A minibinder against a Psychrobacter phosphoribosyl-ATP pyrophosphohydrolase

A tryptophan projected from a helix of the target, phosphoribosyl-ATP pyrophosphohydrolase from Psychrobacter, beside a short loop leading into the next helix. A 91-residue minibinder was modelled against this site. Every structure and outcome described here came from computer prediction, and none was measured in a laboratory.

Target sequence: MQPYVVPDSITDIANWFKTAKPEPTNKDVCTQIGCHYEEVYEMDVALYGHEPSHNGEIADWYKGDNISVVNVMQRMDKIELLDALCDQIVTATGVAYMMGFDIEAALKEVIRSNNSKMVKGKFEYDKNGKIQKPDSYSEPDLAPFIKQGE

Starting binder: MTEVQKQAKELVKEAKKVLKYMEKKLKEAEENGDTLKASRLAFFMMQQKWTIENAEALIESGDASEEAKEILKLLKKQHEAIKAKAKEIVN

A model of the two together, with the target as the first chain:
Amino acid sequence: MQPYVVPDSITDIANWFKTAKPEPTNKDVCTQIGCHYEEVYEMDVALYGHEPSHNGEIADWYKGDNISVVNVMQRMDKIELLDALCDQIVTATGVAYMMGFDIEAALKEVIRSNNSKMVKGKFEYDKNGKIQKPDSYSEPDLAPFIKQGE
Amino acid sequence: MTEVQKQAKELVKEAKKVLKYMEKKLKEAEENGDTLKASRLAFFMMQQKWTIENAEALIESGDASEEAKEILKLLKKQHEAIKAKAKEIVN
Repeated sequence: MQPYVVPDSITDIANWFKTAKPEPTNKDVCTQIGCHYEEVYEMDVALYGHEPSHNGEIADWYKGDNISVVNVMQRMDKIELLDALCDQIVTATGVAYMMGFDIEAALKEVIRSNNSKMVKGKFEYDKNGKIQKPDSYSEPDLAPFIKQGE
Repeated sequence: MTEVQKQAKELVKEAKKVLKYMEKKLKEAEENGDTLKASRLAFFMMQQKWTIENAEALIESGDASEEAKEILKLLKKQHEAIKAKAKEIVN
């Protein structure tokens, strides 16, 4: 049995990224690592409030223009990175399950929200390369998925 | 010696001073059981080791191209950011 299976959701997320970054650069990879740490920082905020957090520092570092990210791409162990990413998906799912969250439905709502950033199947970017939020964008509503079916 | 090499040598010297400072503070944090401070220092120490490594590569190559000048500029920016972070973490 697979430790974590969200059918079609992983594919939908990957397709979203293929649309947003069809030819990812090394800088894009490092920026995405930073975005990932930022989500861990948001978990810190959810758990402890707005406390100083090292995960936020790491996120900012990877998202910046620091030359060290080039060294990360040269030195990374790709097998260990893939294993770590899989374990992160497994353990995030575990937290949601043990909290009683409907993570599968919540993730589909997040995907819907992310897709609402597209107009005619394409993203619009600002001068800094950030995906813009068009008028059709709508925020995710996760409240229904916190304690479903007691 | 090229201007890039001269500036890279100065950068290595200054970056090593910051690295030594962080090594001392890391040891103190570990001795005091301050795990968060130790983790923060260890992360930026690794970044500073890469600053030094890249600057040393510029010295060894003798590369004075526009690309080398841009790399040097980014390394200086990184060094200053790490120095500022080290002071913030310790204080």

That tryptophan, W61, met F43, F44 and Q47 from the binder's second helix and Q78, A81 and I82 from its third. On either side, target E57 and R75 formed salt bridges with the binder. Each candidate was made from, and compared with, the best design so far, called the incumbent.

With F44→V + Q78→H applied to the binder, binding was predicted to go down. F44 had rested against target E57 and W61, while Q78 had touched W61 and hydrogen-bonded to the loop backbone at I67 and S68. The candidate could not be placed reliably, and neither change could be blamed alone.

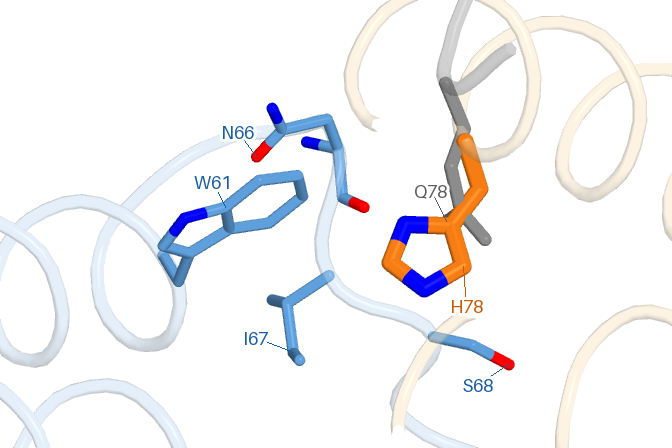
Q78→H beside target W61, N66, I67 and S68, with the old side chain gray, the new one orange and target residues blue. In every panel, a dashed line is a polar contact in that particular model; some don't hold up in repeat predictions, and the text doesn't count them.

Under K85→R, computed affinity held steady. Arginine kept the salt bridge from the third helix to target E57, suggesting that either positive side chain served. The starting design remained the incumbent.

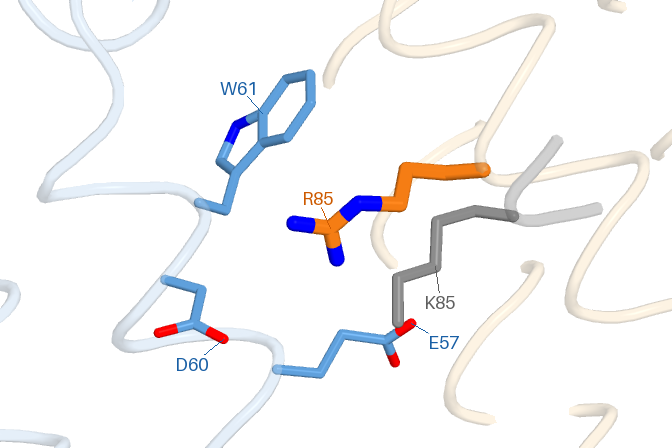
K85→R beside target E57, D60 and W61.

Owing to Q47→L, the modelled complex weakened. Glutamine had lain against target W61 and hydrogen-bonded to it and to S68. Leucine's side chain could form no such bonds and perhaps offered too little in exchange, though no dependable binding arrangement emerged to show this.

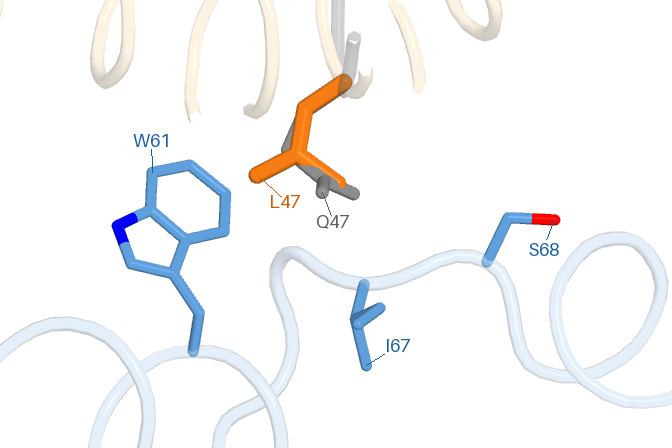
Q47→L near target W61, I67 and S68.

When F43→I was applied, predicted binding fell sharply. The phenylalanine had nestled among target H54, I58, W61 and Y62, and the candidate had no trustworthy placement. A shorter, branched side chain probably could not replace a flat ring in such aromatic surroundings.

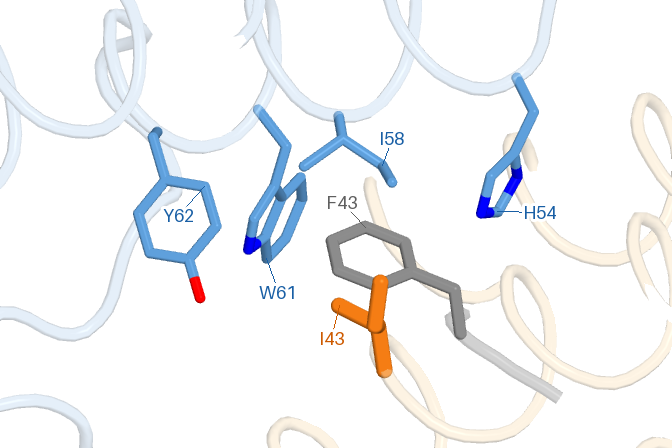
F43→I among target H54, I58, W61 and Y62.

Under E53→N, expected affinity stayed about level. The second helix gave up a salt bridge to target R75, which asparagine only grazed, so that charge pair apparently contributed little. The change was not kept.

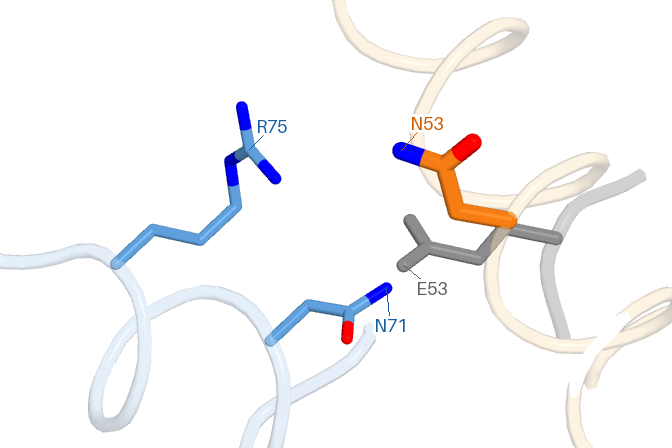
E53→N near target N71 and R75.

Owing to L74→E + Q78→A, the predicted complex strengthened, and this candidate became the incumbent. In the third helix, L74 had leaned on target I67, whereas glutamate lay against S68 and V69 and hydrogen-bonded to the V69 backbone. Alanine surrendered Q78's bonds to the loop, while binder K77 gained one to the backbone of target D65. A smaller residue 78 may have let the loop settle differently, but the changes were not tested separately.

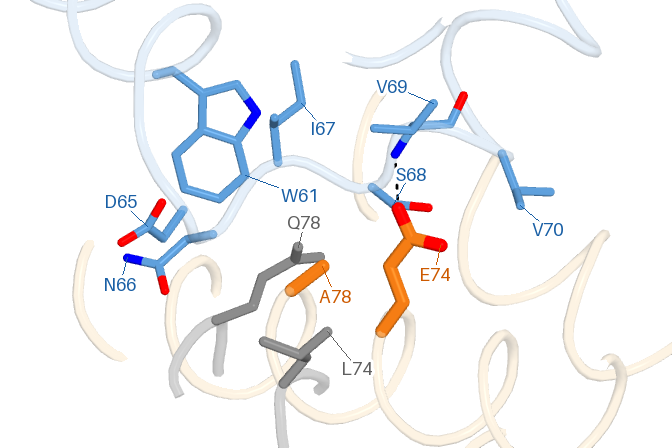
L74→E + Q78→A beside target W61 and D65 through V70.

Once T51→Y was applied, predicted binding went up, and the change was carried forward. Threonine had hydrogen-bonded to target N71. Tyrosine reached from the second helix to lie against S68 and N71 and bond to the S68 backbone. Binder N54 also gained a bond to target Q74, and these gains seemed to outweigh binder Q47's lost hold on W61.

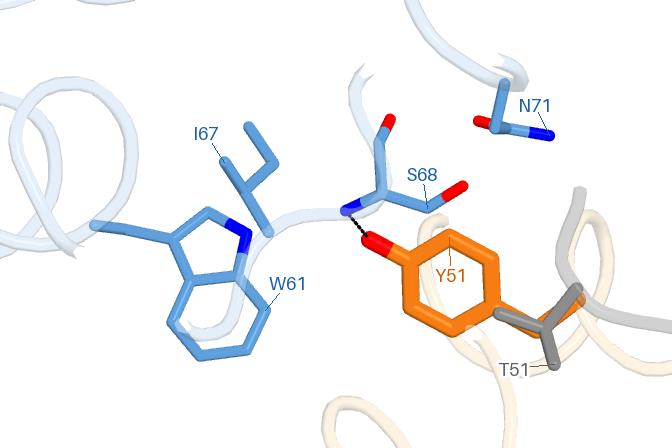
T51→Y near target W61, I67, S68 and N71.

Under R40→K + Q47→W, computed affinity went down. Lysine preserved arginine's contact with target H54 and its salt bridge to E57, and tryptophan spread across target W61, Y62, I67 and V72. However, binder F43 parted from target Y62, and binder S39 and E74 lost hydrogen bonds. The large indole may have displaced its neighbours, though its effect was not isolated.

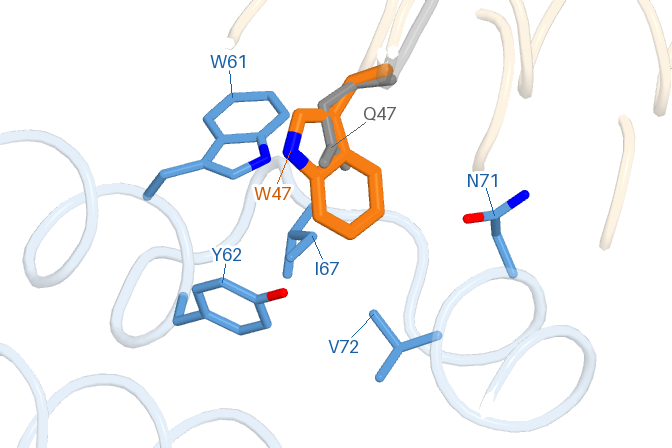
Q47→W among target W61, Y62, I67, N71 and V72.

As a result of F44→V + A78→L, the modelled complex weakened greatly, leaving the binder's position uncertain. Valine removed the ring that had covered target E57 and W61, while leucine added bulk where alanine had just brushed W61 and N66. Either change could have been responsible.

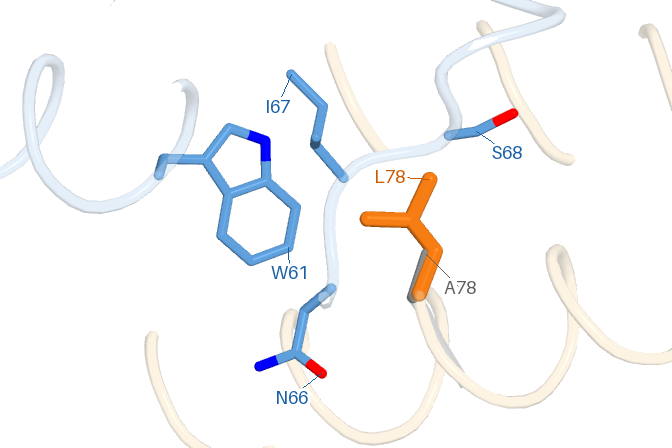
A78→L, laid onto the earlier design's pose, beside target W61, N66, I67 and S68.

With Q47→F applied, binding was predicted to rise, giving a new incumbent. Glutamine by then only skimmed target W61, whereas phenylalanine fitted against W61, Y62 and I67. Its ring plausibly suited this hydrophobic patch by offering more surface than leucine and less bulk than tryptophan, although those were tried in different settings.

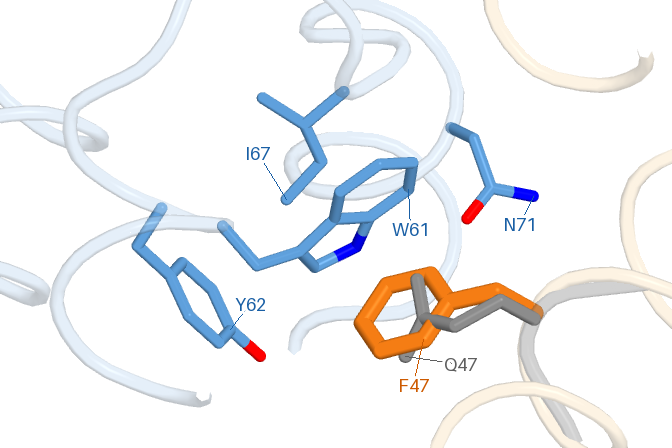
Q47→F among target W61, Y62, I67 and N71.

Under E74→G + A81→G, expected affinity dropped steeply. Binder position 74 lost its hydrogen bonds to target S68 and V69, and position 81 kept only faint contact with W61 and N66. Bonds from binder N54 and K77 also disappeared. Besides removing contacts, the glycines may have loosened the third helix.

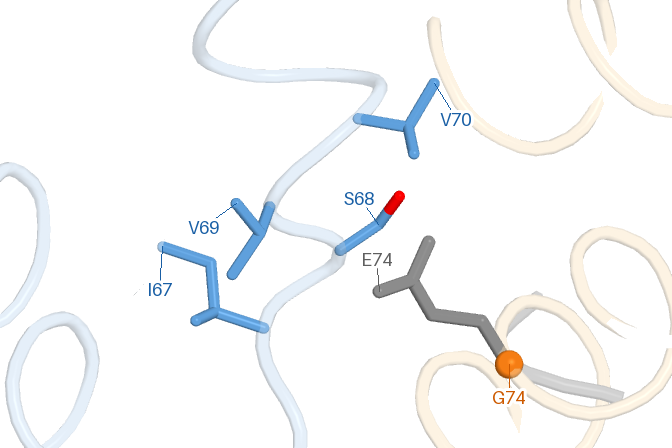
E74→G beside target I67, S68, V69 and V70.

Owing to S39→L + E74→W, the computed complex weakened. The backbone bond from binder position 39 to target H54 gave way to a glancing contact. Tryptophan lay along target N66, I67 and S68 and bonded to the D65 backbone, but glutamate's bonds were gone and binder Y51 left S68. The new loop contacts apparently did not repay these losses.

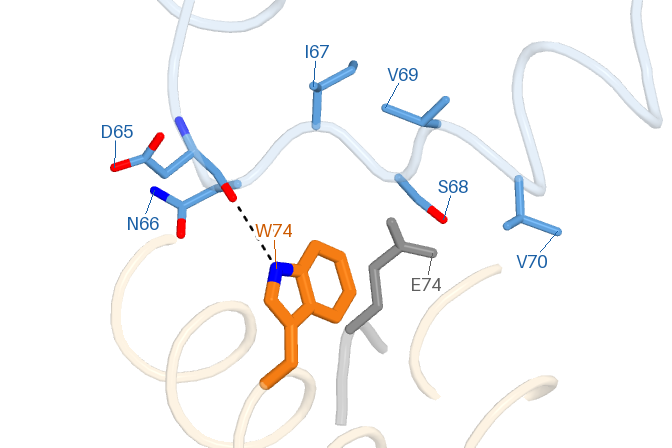
E74→W along target D65 through V70.

When F43→L + E74→A was applied, predicted binding went far down, and no credible docked arrangement remained. The pair removed both the ring seated among target H54, I58, W61 and Y62 and the carboxylate bonded to S68 and V69. Their shares of the loss could not be separated.

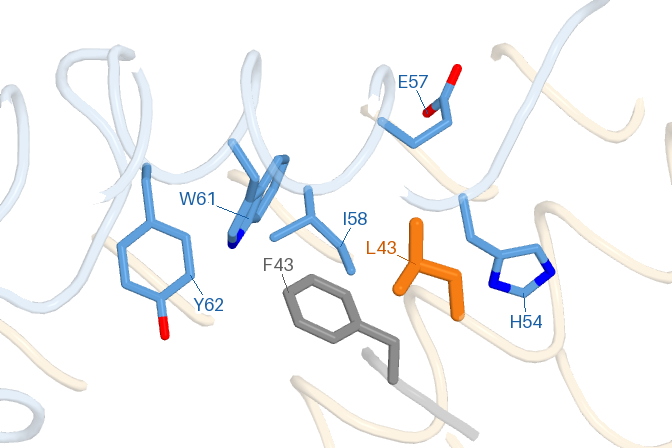
F43→L among target H54, E57, I58, W61 and Y62.

Under W50→F, modelled affinity held about steady, and the incumbent stayed. Tryptophan had reached from the second helix to target N71 and R75, while phenylalanine met only R75. A smaller ring against the arginine seemed sufficient.

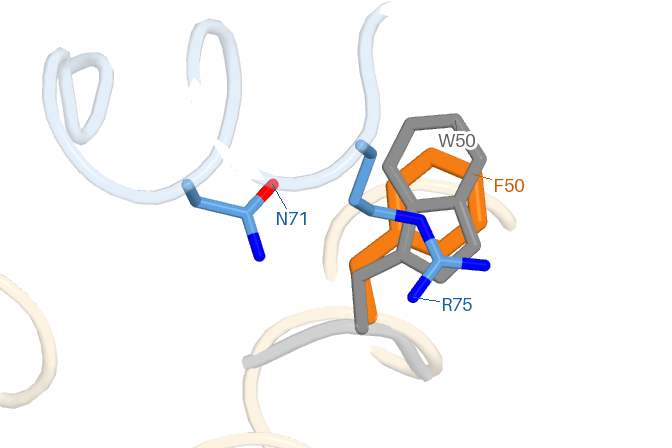
W50→F near target N71 and R75.

Because of Y51→L + E53→Q, the predicted complex became much weaker. Leucine lost tyrosine's bond to the target S68 backbone and scarcely reached N71, glutamine dropped the R75 salt bridge, and binder E74 let go of S68. Since losing that bridge had been tolerated earlier, the missing tyrosine was the likelier cause.

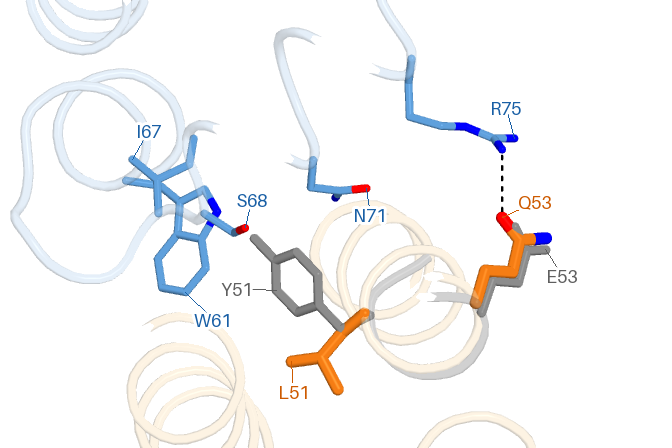
Y51→L + E53→Q near target W61, I67, S68, N71 and R75.

With W50→L + K77→H applied, computed binding declined heavily. Leucine still touched target N71 and R75, but histidine lost lysine's contact and backbone bond with D65 and hardly met N66. Binder Y51 also moved its bond from target S68 to N66. This suggested a disturbed grip on the loop, without singling out either change.

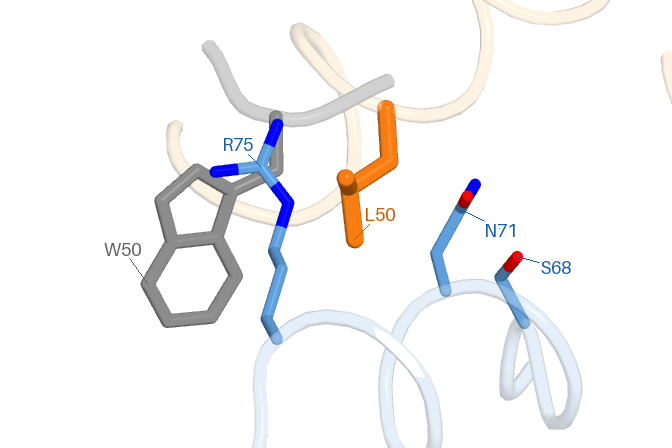
W50→L near target S68, N71 and R75.

Under A81→E, predicted affinity plunged. Glutamate touched target W61 and N66 as alanine had, yet binder E74 lost target S68 and binder N54 lost its bond to target Q74. A longer, charged side chain probably fitted poorly so close to the indole and shifted the binder.

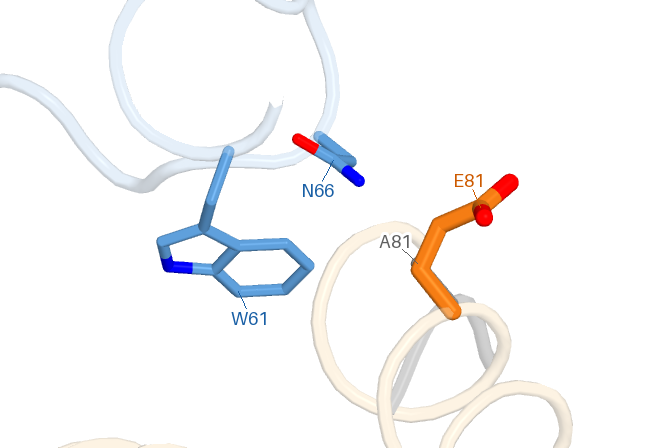
A81→E beside target W61 and N66.

Owing to A78→L, the modelled complex weakened severely. Leucine pressed against target N66, I67 and S68, making more contact than alanine had. Meanwhile binder F47 lost target Y62, and binder Y51 lost N71 and its S68 backbone bond. The added bulk appeared to act as a wedge against the loop.

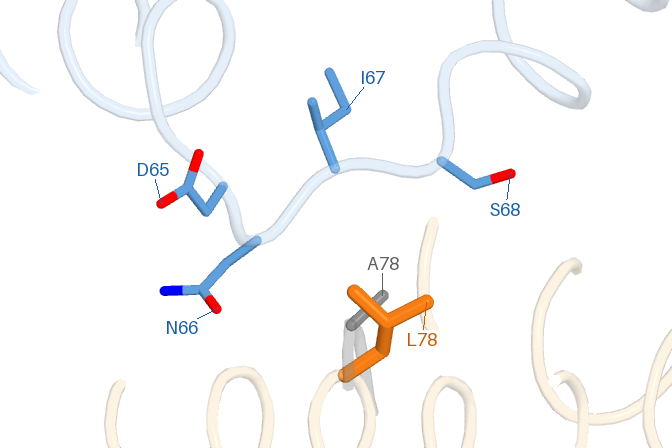
A78→L beside target D65, N66, I67 and S68.

The best design overall carried Q47→F + T51→Y + L74→E + Q78→A. It was predicted to bind far better than the starting design, and its interface was modelled with confidence.

Final binder: MTEVQKQAKELVKEAKKVLKYMEKKLKEAEENGDTLKASRLAFFMMFQKWYIENAEALIESGDASEEAKEILKELKKAHEAIKAKAKEIVN

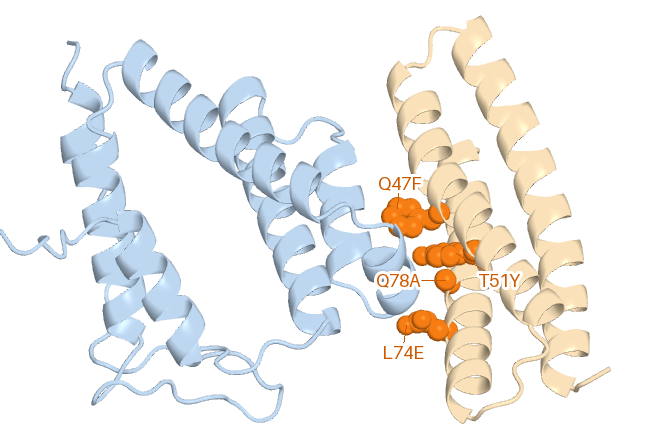
The whole final complex, with the target pale blue, the binder pale orange and side chains that differ from the start as orange spheres.

The predictions favored an aromatic face on the binder's second helix, with F43, F44 and F47 gathered around target W61 and its neighbours. They also favored polar side chains able to reach the target backbone in and beside the loop: Y51 to S68, E74 to V69 and K77 to D65. Alanine suited binder positions 78 and 81, where room appeared limited. The edges were more forgiving, accepting lysine or arginine at binder position 85, tryptophan or phenylalanine at 50, and glutamate or asparagine at 53.

The predictions disfavored trading the ring at binder position 43 for a branched aliphatic side chain, and placing leucine at 47 or 78 or glutamate at 81. Paired changes also cautioned, less directly, against tryptophan at 47, glycines in the third helix, and giving up F44, Y51, E74 or K77. Added contact was best avoided when it cost the binder its fit among the target's rings or its established hydrogen bonds along the loop.